# Fitting a nanobody to a Gamaleyavirus IrrE N-terminal-like domain-containing protein

This site mixed exposed leucine, proline and tyrosine side chains with accessible backbone groups. A binder therefore had to cover a greasy surface while offering hydrogen bonds to the polar atoms it buried along the way. The target was an IrrE N-terminal-like domain-containing protein from Gamaleyavirus, and the binder was a nanobody. All structures and outcomes here were computed, and none was confirmed by experiment.

Target sequence: MKLNTSPYPVQLEVVHDWSTFSKKYKKAKGIEPEDGSKGITSLLPNGSVLIYAKDNDPITLVHELNHFCIYTFGLIGLPINDESSEAYCYYMDSLLNQVLKYEP

Starting nanobody: QVQLVESGGGLVQAGGSLRLSCAASGFTSDIYWMRWYRQAPGKEREWVAAILSTSGTTYYADSVKGRFTISRDNAKNTVYLQMNSLKPEDTAVYYCNVLEVGGSLRQRDYWGQGTQVTVSA

Predicted complex (target, then binder):
């Protein structure tokens, strides 16, 4: 599913099954992804981020979304410190809530 | 050995223009960001602009949108910052940066030595 990443510009899609992830990955990168992980976070050539979190496992999802949040803040020069901690935490909450409320 | 060499800094009057260049060599990743940062005296270093190696996707800090343009020459592995409508508040040392992005979005930064830009009133 494509997530709302506002207010930051980096685009994000999260998928929970390997078949969907490998198709999207191969379409974007032209090679097969390495199999065997519960979670993968990849920067695509168009500048968007693709996350695989097997079966939306909450621990895996939190791990991969933290990679995305840290990356996003670092890319656009937002600090991660005591003064920015609430912005980071609310952003992480927003992304996590979008995935965990998703029902097929 | 990774090297970043900036050039094109100088003194310019407010409302003027400058073009900065950064030549990059010696890194191995296919997907990376080339970025400009700046640091004014007594202030923290701040991000200015970024361009992606593969697609040429660009992002800008709000303070420079519409005035600055980042671009690159893939053949020369060189990034440019075209700075128009310069203001005294743009006075800073400008740093070239490469952000290599690996698996799980692991980041590795490389920094140039900086080039001075001074905008007089």
């Amino acid at each position: 599913m494509k997530l709302n990443t506002s207010p930051y510009p980096v685009q994000l899609e999260v998928v929970h099954d390997w078949s969907t992830f490998s198709k999207k990955y191969k379409k974007a990168k032209g090679i097969e992804p390495e199999d065997g992980s519960k979670g993968i976070t990849s920067l695509l050539p168009n500048g968007s981020v693709l996350i695989y979190a097997k079966d939306n496992d909450p621990i895996t999802l939190v791990h991969e979304l933290n990679h995305f949040c840290i990356y996003t803040f670092g890319l656009i020069g937002l600090p991660i410190n005591d003064e920015s901690s609430e912005a980071y935490c609310y952003y992480m909450d927003s992304l996590l809530n979008q995935v965990l409320k998703y029902e097929p | 050995q990774v090297q970043l060499v900036e050039s094109g800094g100088g003194l310019v009057q407010a409302g003027g223009s400058l073009r900065l260049s950064c030549a990059a060599s010696g890194f191995t990743s296919d997907i990376y960001w080339m970025r400009w940062y700046r640091q004014a005296p007594g202030k923290e270093r701040e991000w200015v602009a970024a361009i992606l190696s593969t697609s040429g996707t660009t992002y800008y800090a709000d303070s420079v949108k519409g005035r600055f343009t980042i671009s690159r020459d893939n053949a020369k592995n060189t990034v440019y910052l075209q700075m128009n409508s310069l203001k005294p508040e743009d006075t800073a040392v400008y740093y070239c940066n490469v952000l290599e992005v690996g698996g799980s979005l692991r980041q590795r930064d490389y920094w140039g030595q900086g080039t001075q830009v001074t905008v007089s009133a």

Numbering runs sequentially along each chain and follows no antibody scheme. Each candidate was built on the best design so far, called the reference, and every change was made in the nanobody.

At the start, CDR1 met the target helix around Tyr71 and Leu75, with framework Trp47 alongside. CDR2 lay against the target loop at Pro45 and Asn46, while CDR3 spanned the helix and the target strand carrying Thr41 and Leu43.

## CDR2 and the residues facing the helix

Under Tyr59→Arg, the predicted affinity moved downward. The tyrosine had rested against target Pro9 and Leu75. Arginine stayed on Pro9 and hydrogen-bonded to its backbone and to target Gln11, but lost Leu75. The new polar contacts apparently did not repay the loss of aromatic packing.

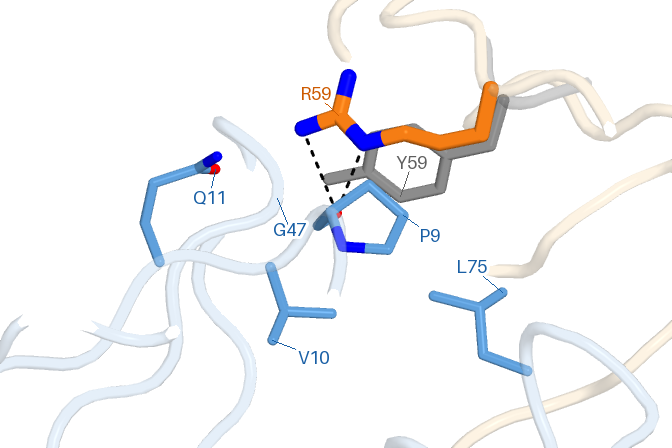
Tyr59→Arg, with the old side chain gray, the new one orange, and target residues including Pro9, Gln11 and Leu75 blue. Dashes in these pictures mark polar contacts in a single prediction; a bond that most other predictions lack is treated as absent in the text.

Against the reference, Leu52→Phe likely lost on binding by a wide margin. Leucine had only grazed the target stretch from Leu44 to Gly47, yet the candidate could not be placed reliably on the target. There may have been too little room for a rigid ring.

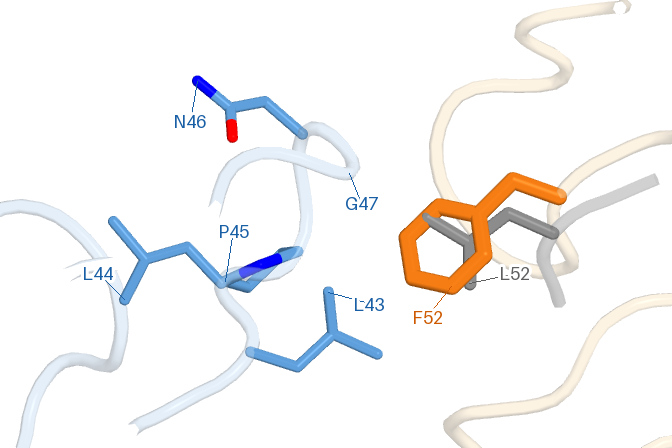
Leu52→Phe beside target residues Leu43 through Gly47.

Let's talk about Arg35→Thr with Leu105→Ile. The pair badly hurt predicted binding. Arg35 had hydrogen-bonded to the backbone of target Gly74 and Leu75, while Leu105 had nestled among target Thr41, Leu43, Val49 and Tyr71. No dependable complex emerged afterward. Threonine was probably too short to reach, and isoleucine branches closer to its backbone than leucine, so either could have been responsible.

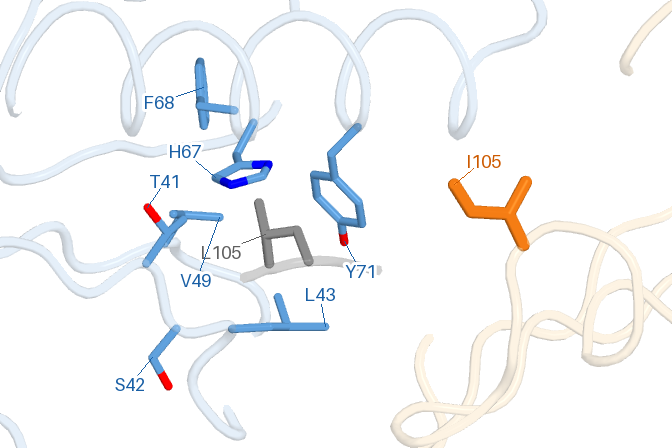
Leu105→Ile overlaid on the reference pose, with target Thr41, Leu43, Val49 and Tyr71.

Relative to the reference, Leu52→Gly greatly weakened the modelled association. With the side chain that had brushed the target loop gone, the binding mode became uncertain. Since both enlarging and removing it were costly, leucine may have supported the shape of CDR2 in a way its sparse contacts did not reveal.

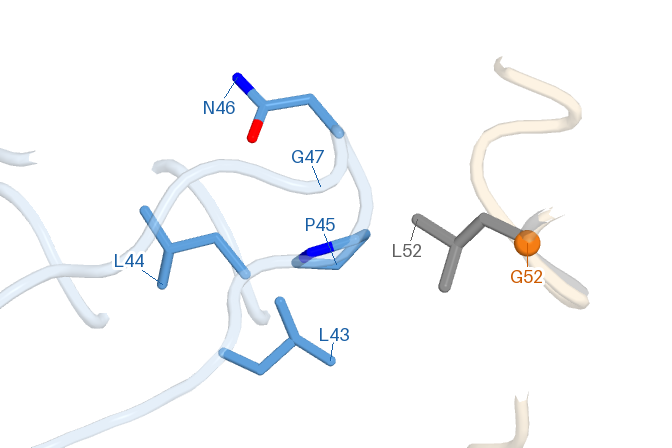
Leu52→Gly overlaid on the reference pose, with target Leu43 through Gly47.

Under Trp33→Ser and Tyr59→Ile, computed affinity fell steeply. Trp33 had hydrogen-bonded to target Tyr71, and both binder rings had leaned on target Leu75. The smaller replacements gave no trustworthy arrangement. Uncovering that leucine was a plausible cause, though the share of each change remained unknown.

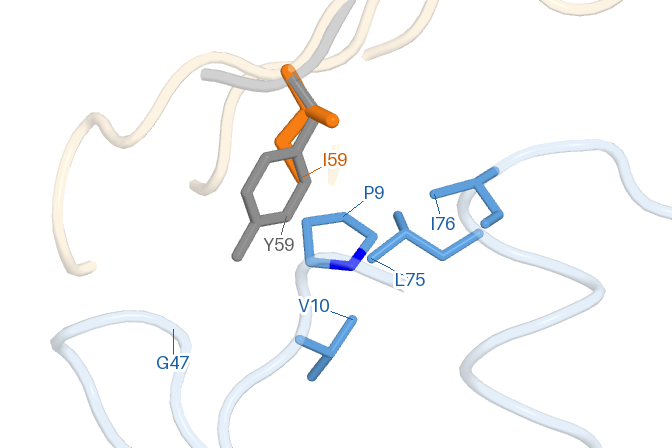
Tyr59→Ile overlaid on the reference pose, with target Pro9, Leu75 and Ile76.

Against the reference, Ile31→Glu with Trp33→Pro likely lost heavily on binding. Ile31 had touched target Leu43, and Trp33 had engaged target Tyr71 and Leu75. The new contacts were too uncertain to read. Proline lacks the indole's broad face and hydrogen-bond donor and might have distorted the backbone, but glutamate could also have contributed.

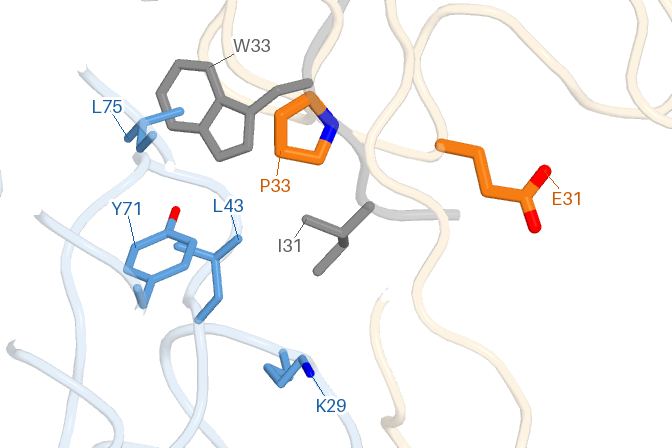
Ile31→Glu and Trp33→Pro overlaid on the reference pose, with target Lys29, Leu43, Tyr71 and Leu75.

Consider Tyr59→Lys with Ser104→Gly. Together they hurt predicted binding. Much like arginine, lysine kept target Pro9 and bonded to its backbone but gave up target Leu75. Glycine retained a backbone hydrogen bond to target His67, while losing serine's packing there and its backbone pairing with target Thr41. Either set of losses could have mattered.

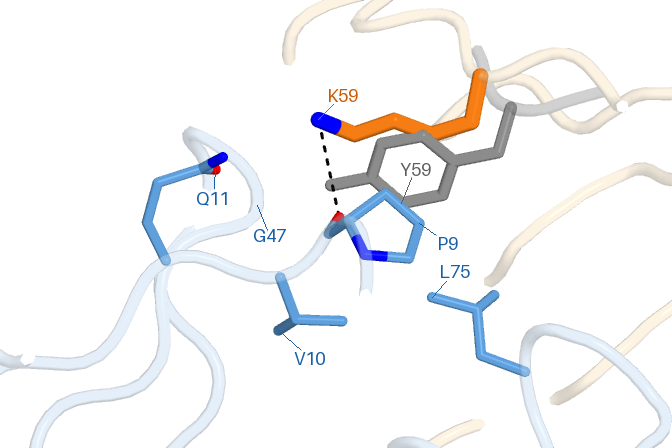
Tyr59→Lys near target Pro9, Gln11 and Leu75.

Relative to the reference, Leu52→Lys with Tyr59→Leu sharply weakened the predicted association. The original residues had lain by the target's Pro45 loop and against its Pro9 and Leu75, respectively, whereas this candidate found no convincing placement. A charge in a possibly snug space and the loss of a ring were both reasonable suspects.

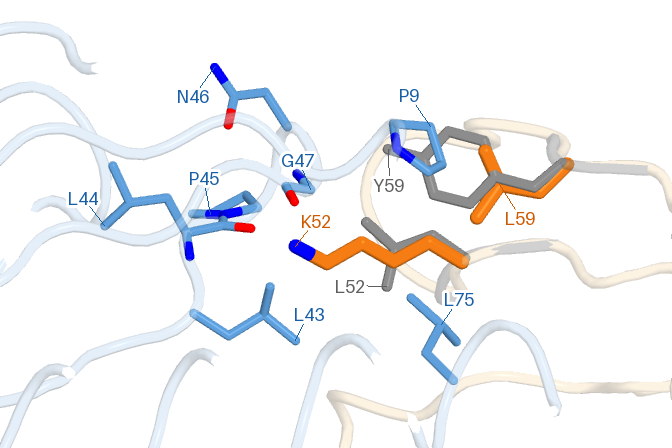
Leu52→Lys and Tyr59→Leu overlaid on the reference pose, with target Pro9, Pro45 and Leu75.

## CDR3 along the strand and helix

Under Leu52→Val and Gly103→Asp, expected affinity dropped a long way. Leu52 had skimmed the target loop and Gly103 had only just reached target Thr41, so the old contacts did little to explain why the complex became ill-defined. Glycine may have allowed a CDR3 turn that aspartate resisted, or valine may have fitted CDR2 poorly.

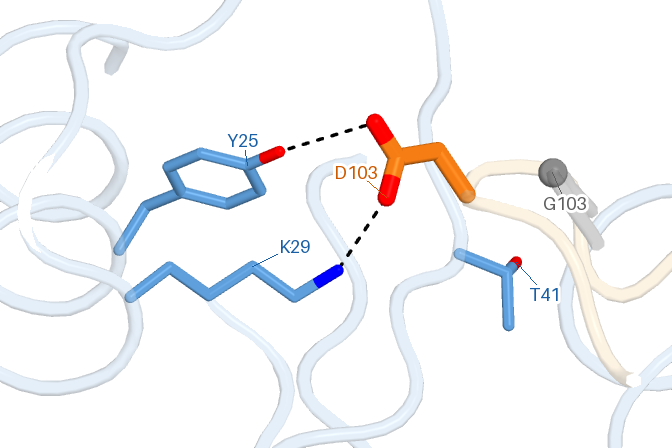
Gly103→Asp with target Tyr25, Lys29 and Thr41.

Against the reference, Val101→Met likely bound far less well. Valine had sat against target Leu43 and Tyr71, and methionine left the docking unresolved. Both are nonpolar, which suggested that this position needed a compact shape as well as hydrophobicity.

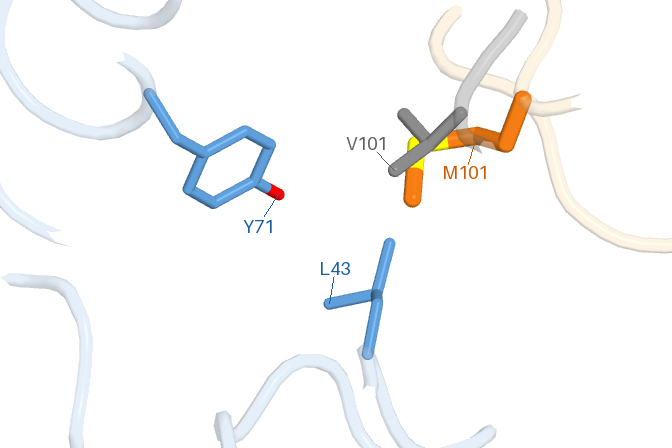
Val101→Met overlaid on the reference pose, with target Leu43 and Tyr71.

Let's talk about Thr54→Met with Gln107→Trp. They severely hurt modelled binding. Thr54 had lain against target Pro45 and Gln107 against target Tyr71, each hydrogen-bonding to its partner's backbone. The bulkier pair produced no reliable geometry. Crowding at either spot, or removal of the threonine hydroxyl, could have accounted for that.

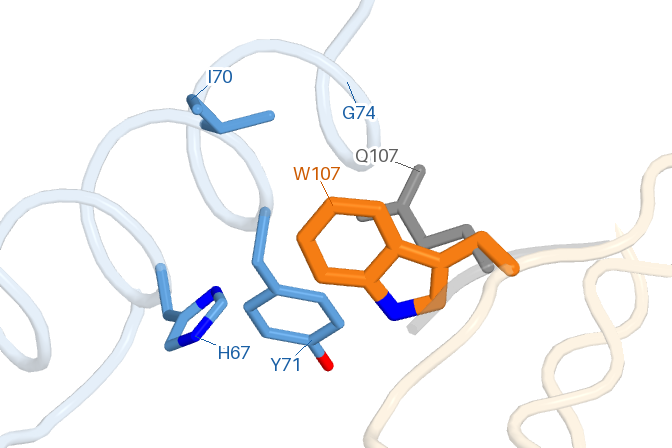
Gln107→Trp overlaid on the reference pose, with target Ile70, Tyr71 and Gly74.

## The target loop and the interface rim

Relative to the reference, Thr57→Val strengthened the predicted association, and this candidate became the reference. Threonine had hydrogen-bonded to the backbone of target Asn46, whereas valine merely brushed target Asn46 and Gly47. The contacts did not explain the gain. Swapping a hydroxyl for a methyl preserves the branched shape, and it may have made the residue cheaper to remove from water.

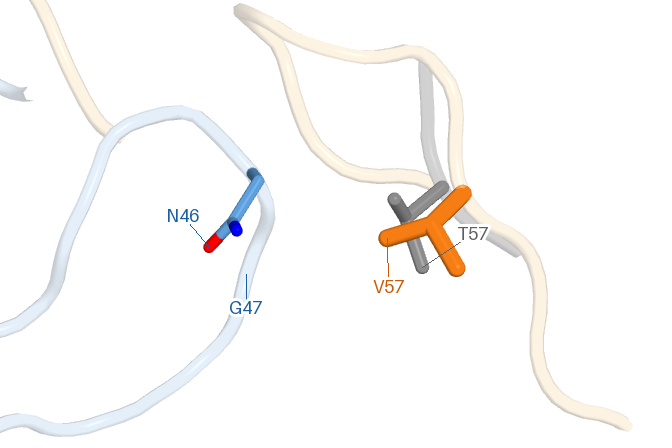
Thr57→Val beside target Asn46 and Gly47.

Under Ile31→Asp and Glu100→Leu, computed affinity moved upward, and both changes were carried forward. Isoleucine had rested on target Leu43 and Pro45, while aspartate made only glancing contact with target Lys29 and Leu43. Binder position 100 had no consistent target contact before or after. An acid near the lysine may have helped, as may an indirect effect of leucine on CDR3, but neither was tested alone.

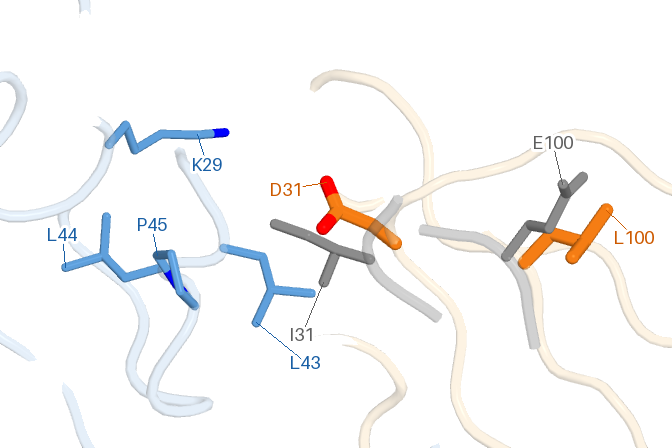
Ile31→Asp and Glu100→Leu with target Lys29, Leu43 and Pro45.

Against that reference, Ser55→Asp with Gln107→Leu likely won on binding, and both were kept. Aspartate preserved the backbone pairing with target Pro45 and the contact with target Asn46, trading serine's side-chain hydrogen bond for packing against the proline. Leucine gave up glutamine's bond to the backbone of target Tyr71 but lay against both that residue and target Gly74. Broader packing may have outweighed the lost bonds, though the credit could not be divided.

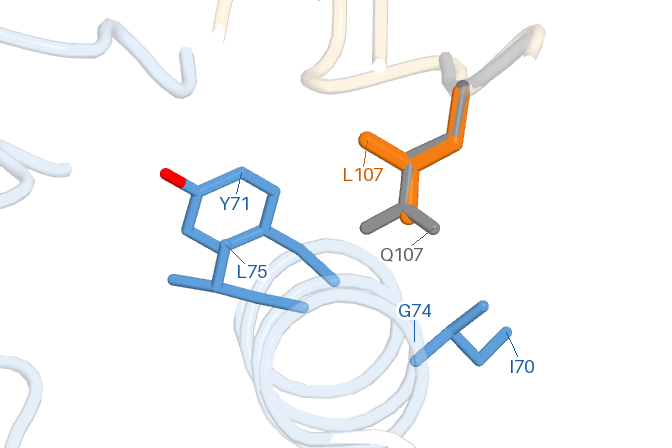
Gln107→Leu with target Ile70, Tyr71, Gly74 and Leu75.

## Backbone contacts and the Tyr71 surface

Take Arg35→Lys with Thr54→Ser. The combination hurt predicted binding substantially. Lysine still bonded to the backbone of target Gly74 and Leu75, serine kept threonine's contacts with target Pro45, and binder Val57 even gained packing against target Asn46. Nothing in those contacts explained the drop. Arginine's flat guanidinium group or threonine's methyl may have held a geometry that the substitutes could not.

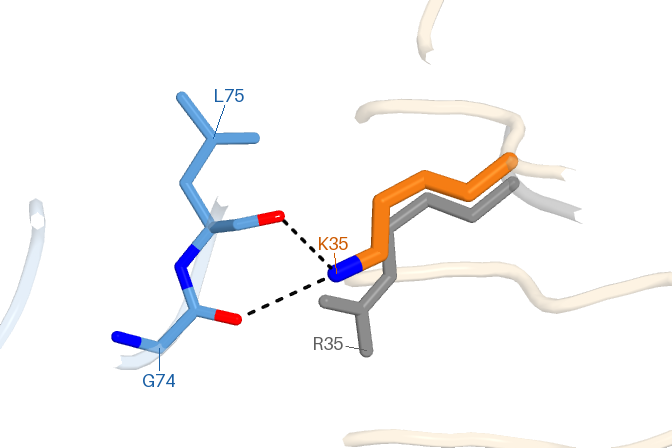
Arg35→Lys beside target Gly74 and Leu75.

Relative to the reference, Leu105→Met with Leu107→Trp greatly weakened the expected association. Both leucines had touched target Tyr71, with Leu105 also covering target Thr41, Leu43 and Val49, and Leu107 reaching target Gly74. Their replacements yielded no credible complex, perhaps because a longer chain or a large ring overfilled this patch.

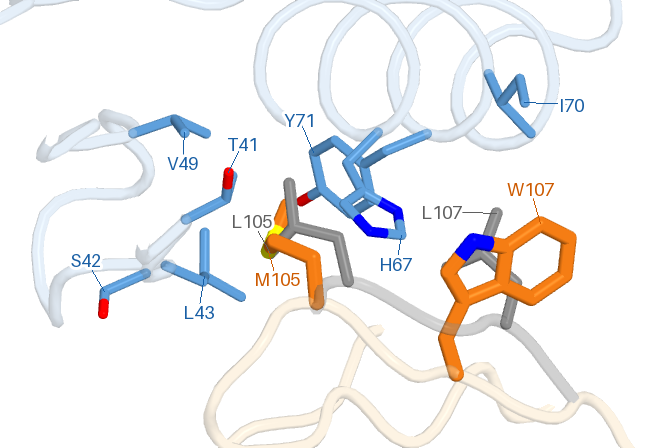
Leu105→Met and Leu107→Trp with target Thr41, Leu43, Val49 and Tyr71.

Under Asp55→Gly and Leu100→Asp, modelled affinity moved far downward. Glycine lost aspartate's hold on target Pro45 and Asn46, including the backbone pairing, possibly because CDR2 became more flexible. Binder position 100 still made no lasting target contact, although returning an acid there could have carried an indirect cost.

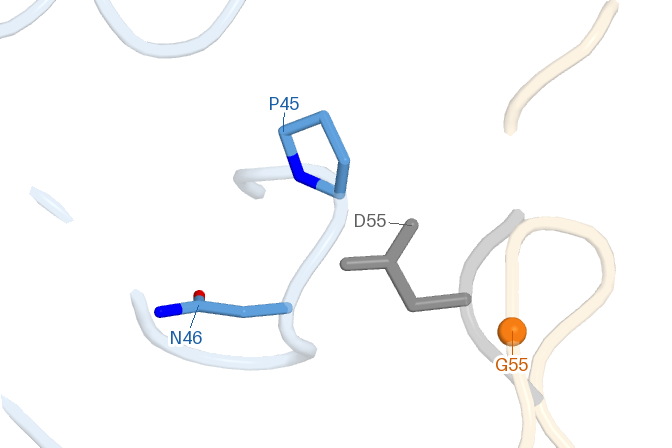
Asp55→Gly beside target Pro45 and Asn46.

Against the reference, Thr54→Arg with Leu107→Phe likely lost a great deal of binding. Threonine had gripped target Pro45 and leucine had covered target Tyr71 and Gly74, but the new side chains could not be located with confidence. This echoed the earlier methionine and tryptophan pair, suggesting that at least one of these positions had little room for bulk.

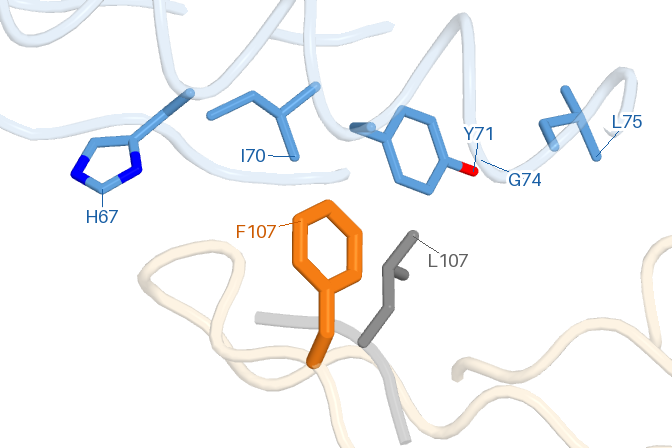
Leu107→Phe with target His67, Ile70, Tyr71 and Gly74.

## The whole interface

The best design carried Ile31→Asp, Ser55→Asp, Thr57→Val, Glu100→Leu and Gln107→Leu. It was predicted to bind far better than the starting nanobody, with moderate confidence in the modelled interface. In that complex, binder Asp31 formed a salt bridge with target Lys29, and binder Leu99 lay against target Leu75.

Final nanobody: QVQLVESGGGLVQAGGSLRLSCAASGFTSDDYWMRWYRQAPGKEREWVAAILSTDGVTYYADSVKGRFTISRDNAKNTVYLQMNSLKPEDTAVYYCNVLLVGGSLRLRDYWGQGTQVTVSA

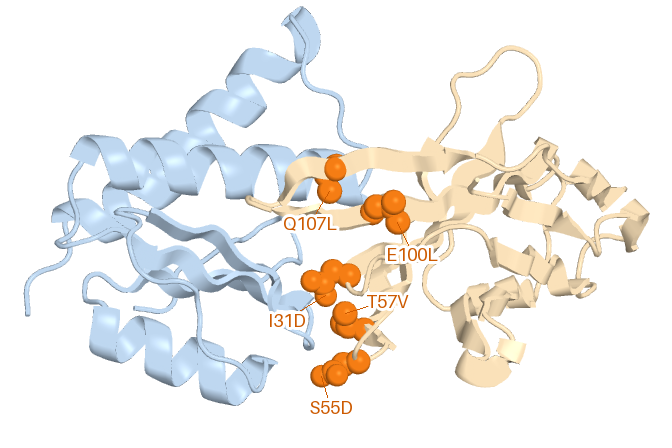
The final complex, with the target pale blue, the binder pale orange, and side chains that differ from the start as orange spheres.

The predictions favored a closely fitted nonpolar cover over target Leu43, Tyr71 and Leu75. On the binder, that meant aromatic Trp33 and Tyr59, compact Val101, and leucines at 105 and 107, with Trp47 on the adjoining target Ile76. Hydrogen bonds came from Trp33, Arg35 and Thr54, and from the backbones of Asp55 and Ser104. Around these, the favored binder had leucine at 52, valine at 57, an acid at 31 and leucine at 100. Evidence was most direct for positions 52, 57, 59 and 101, which were changed alone, while the other preferences rested on paired changes or contacts only.

The predictions argued against enlarging Val101, resizing Leu52, trading Tyr59 for a basic residue, or putting bulky groups at 54 and 107 together. Every candidate that replaced Trp33, Arg35 or Leu105 also fared much worse, though always alongside another change. Extra hydrogen bonds did not ensure better predicted binding, and at this site the fit of a side chain appeared to be the better guide.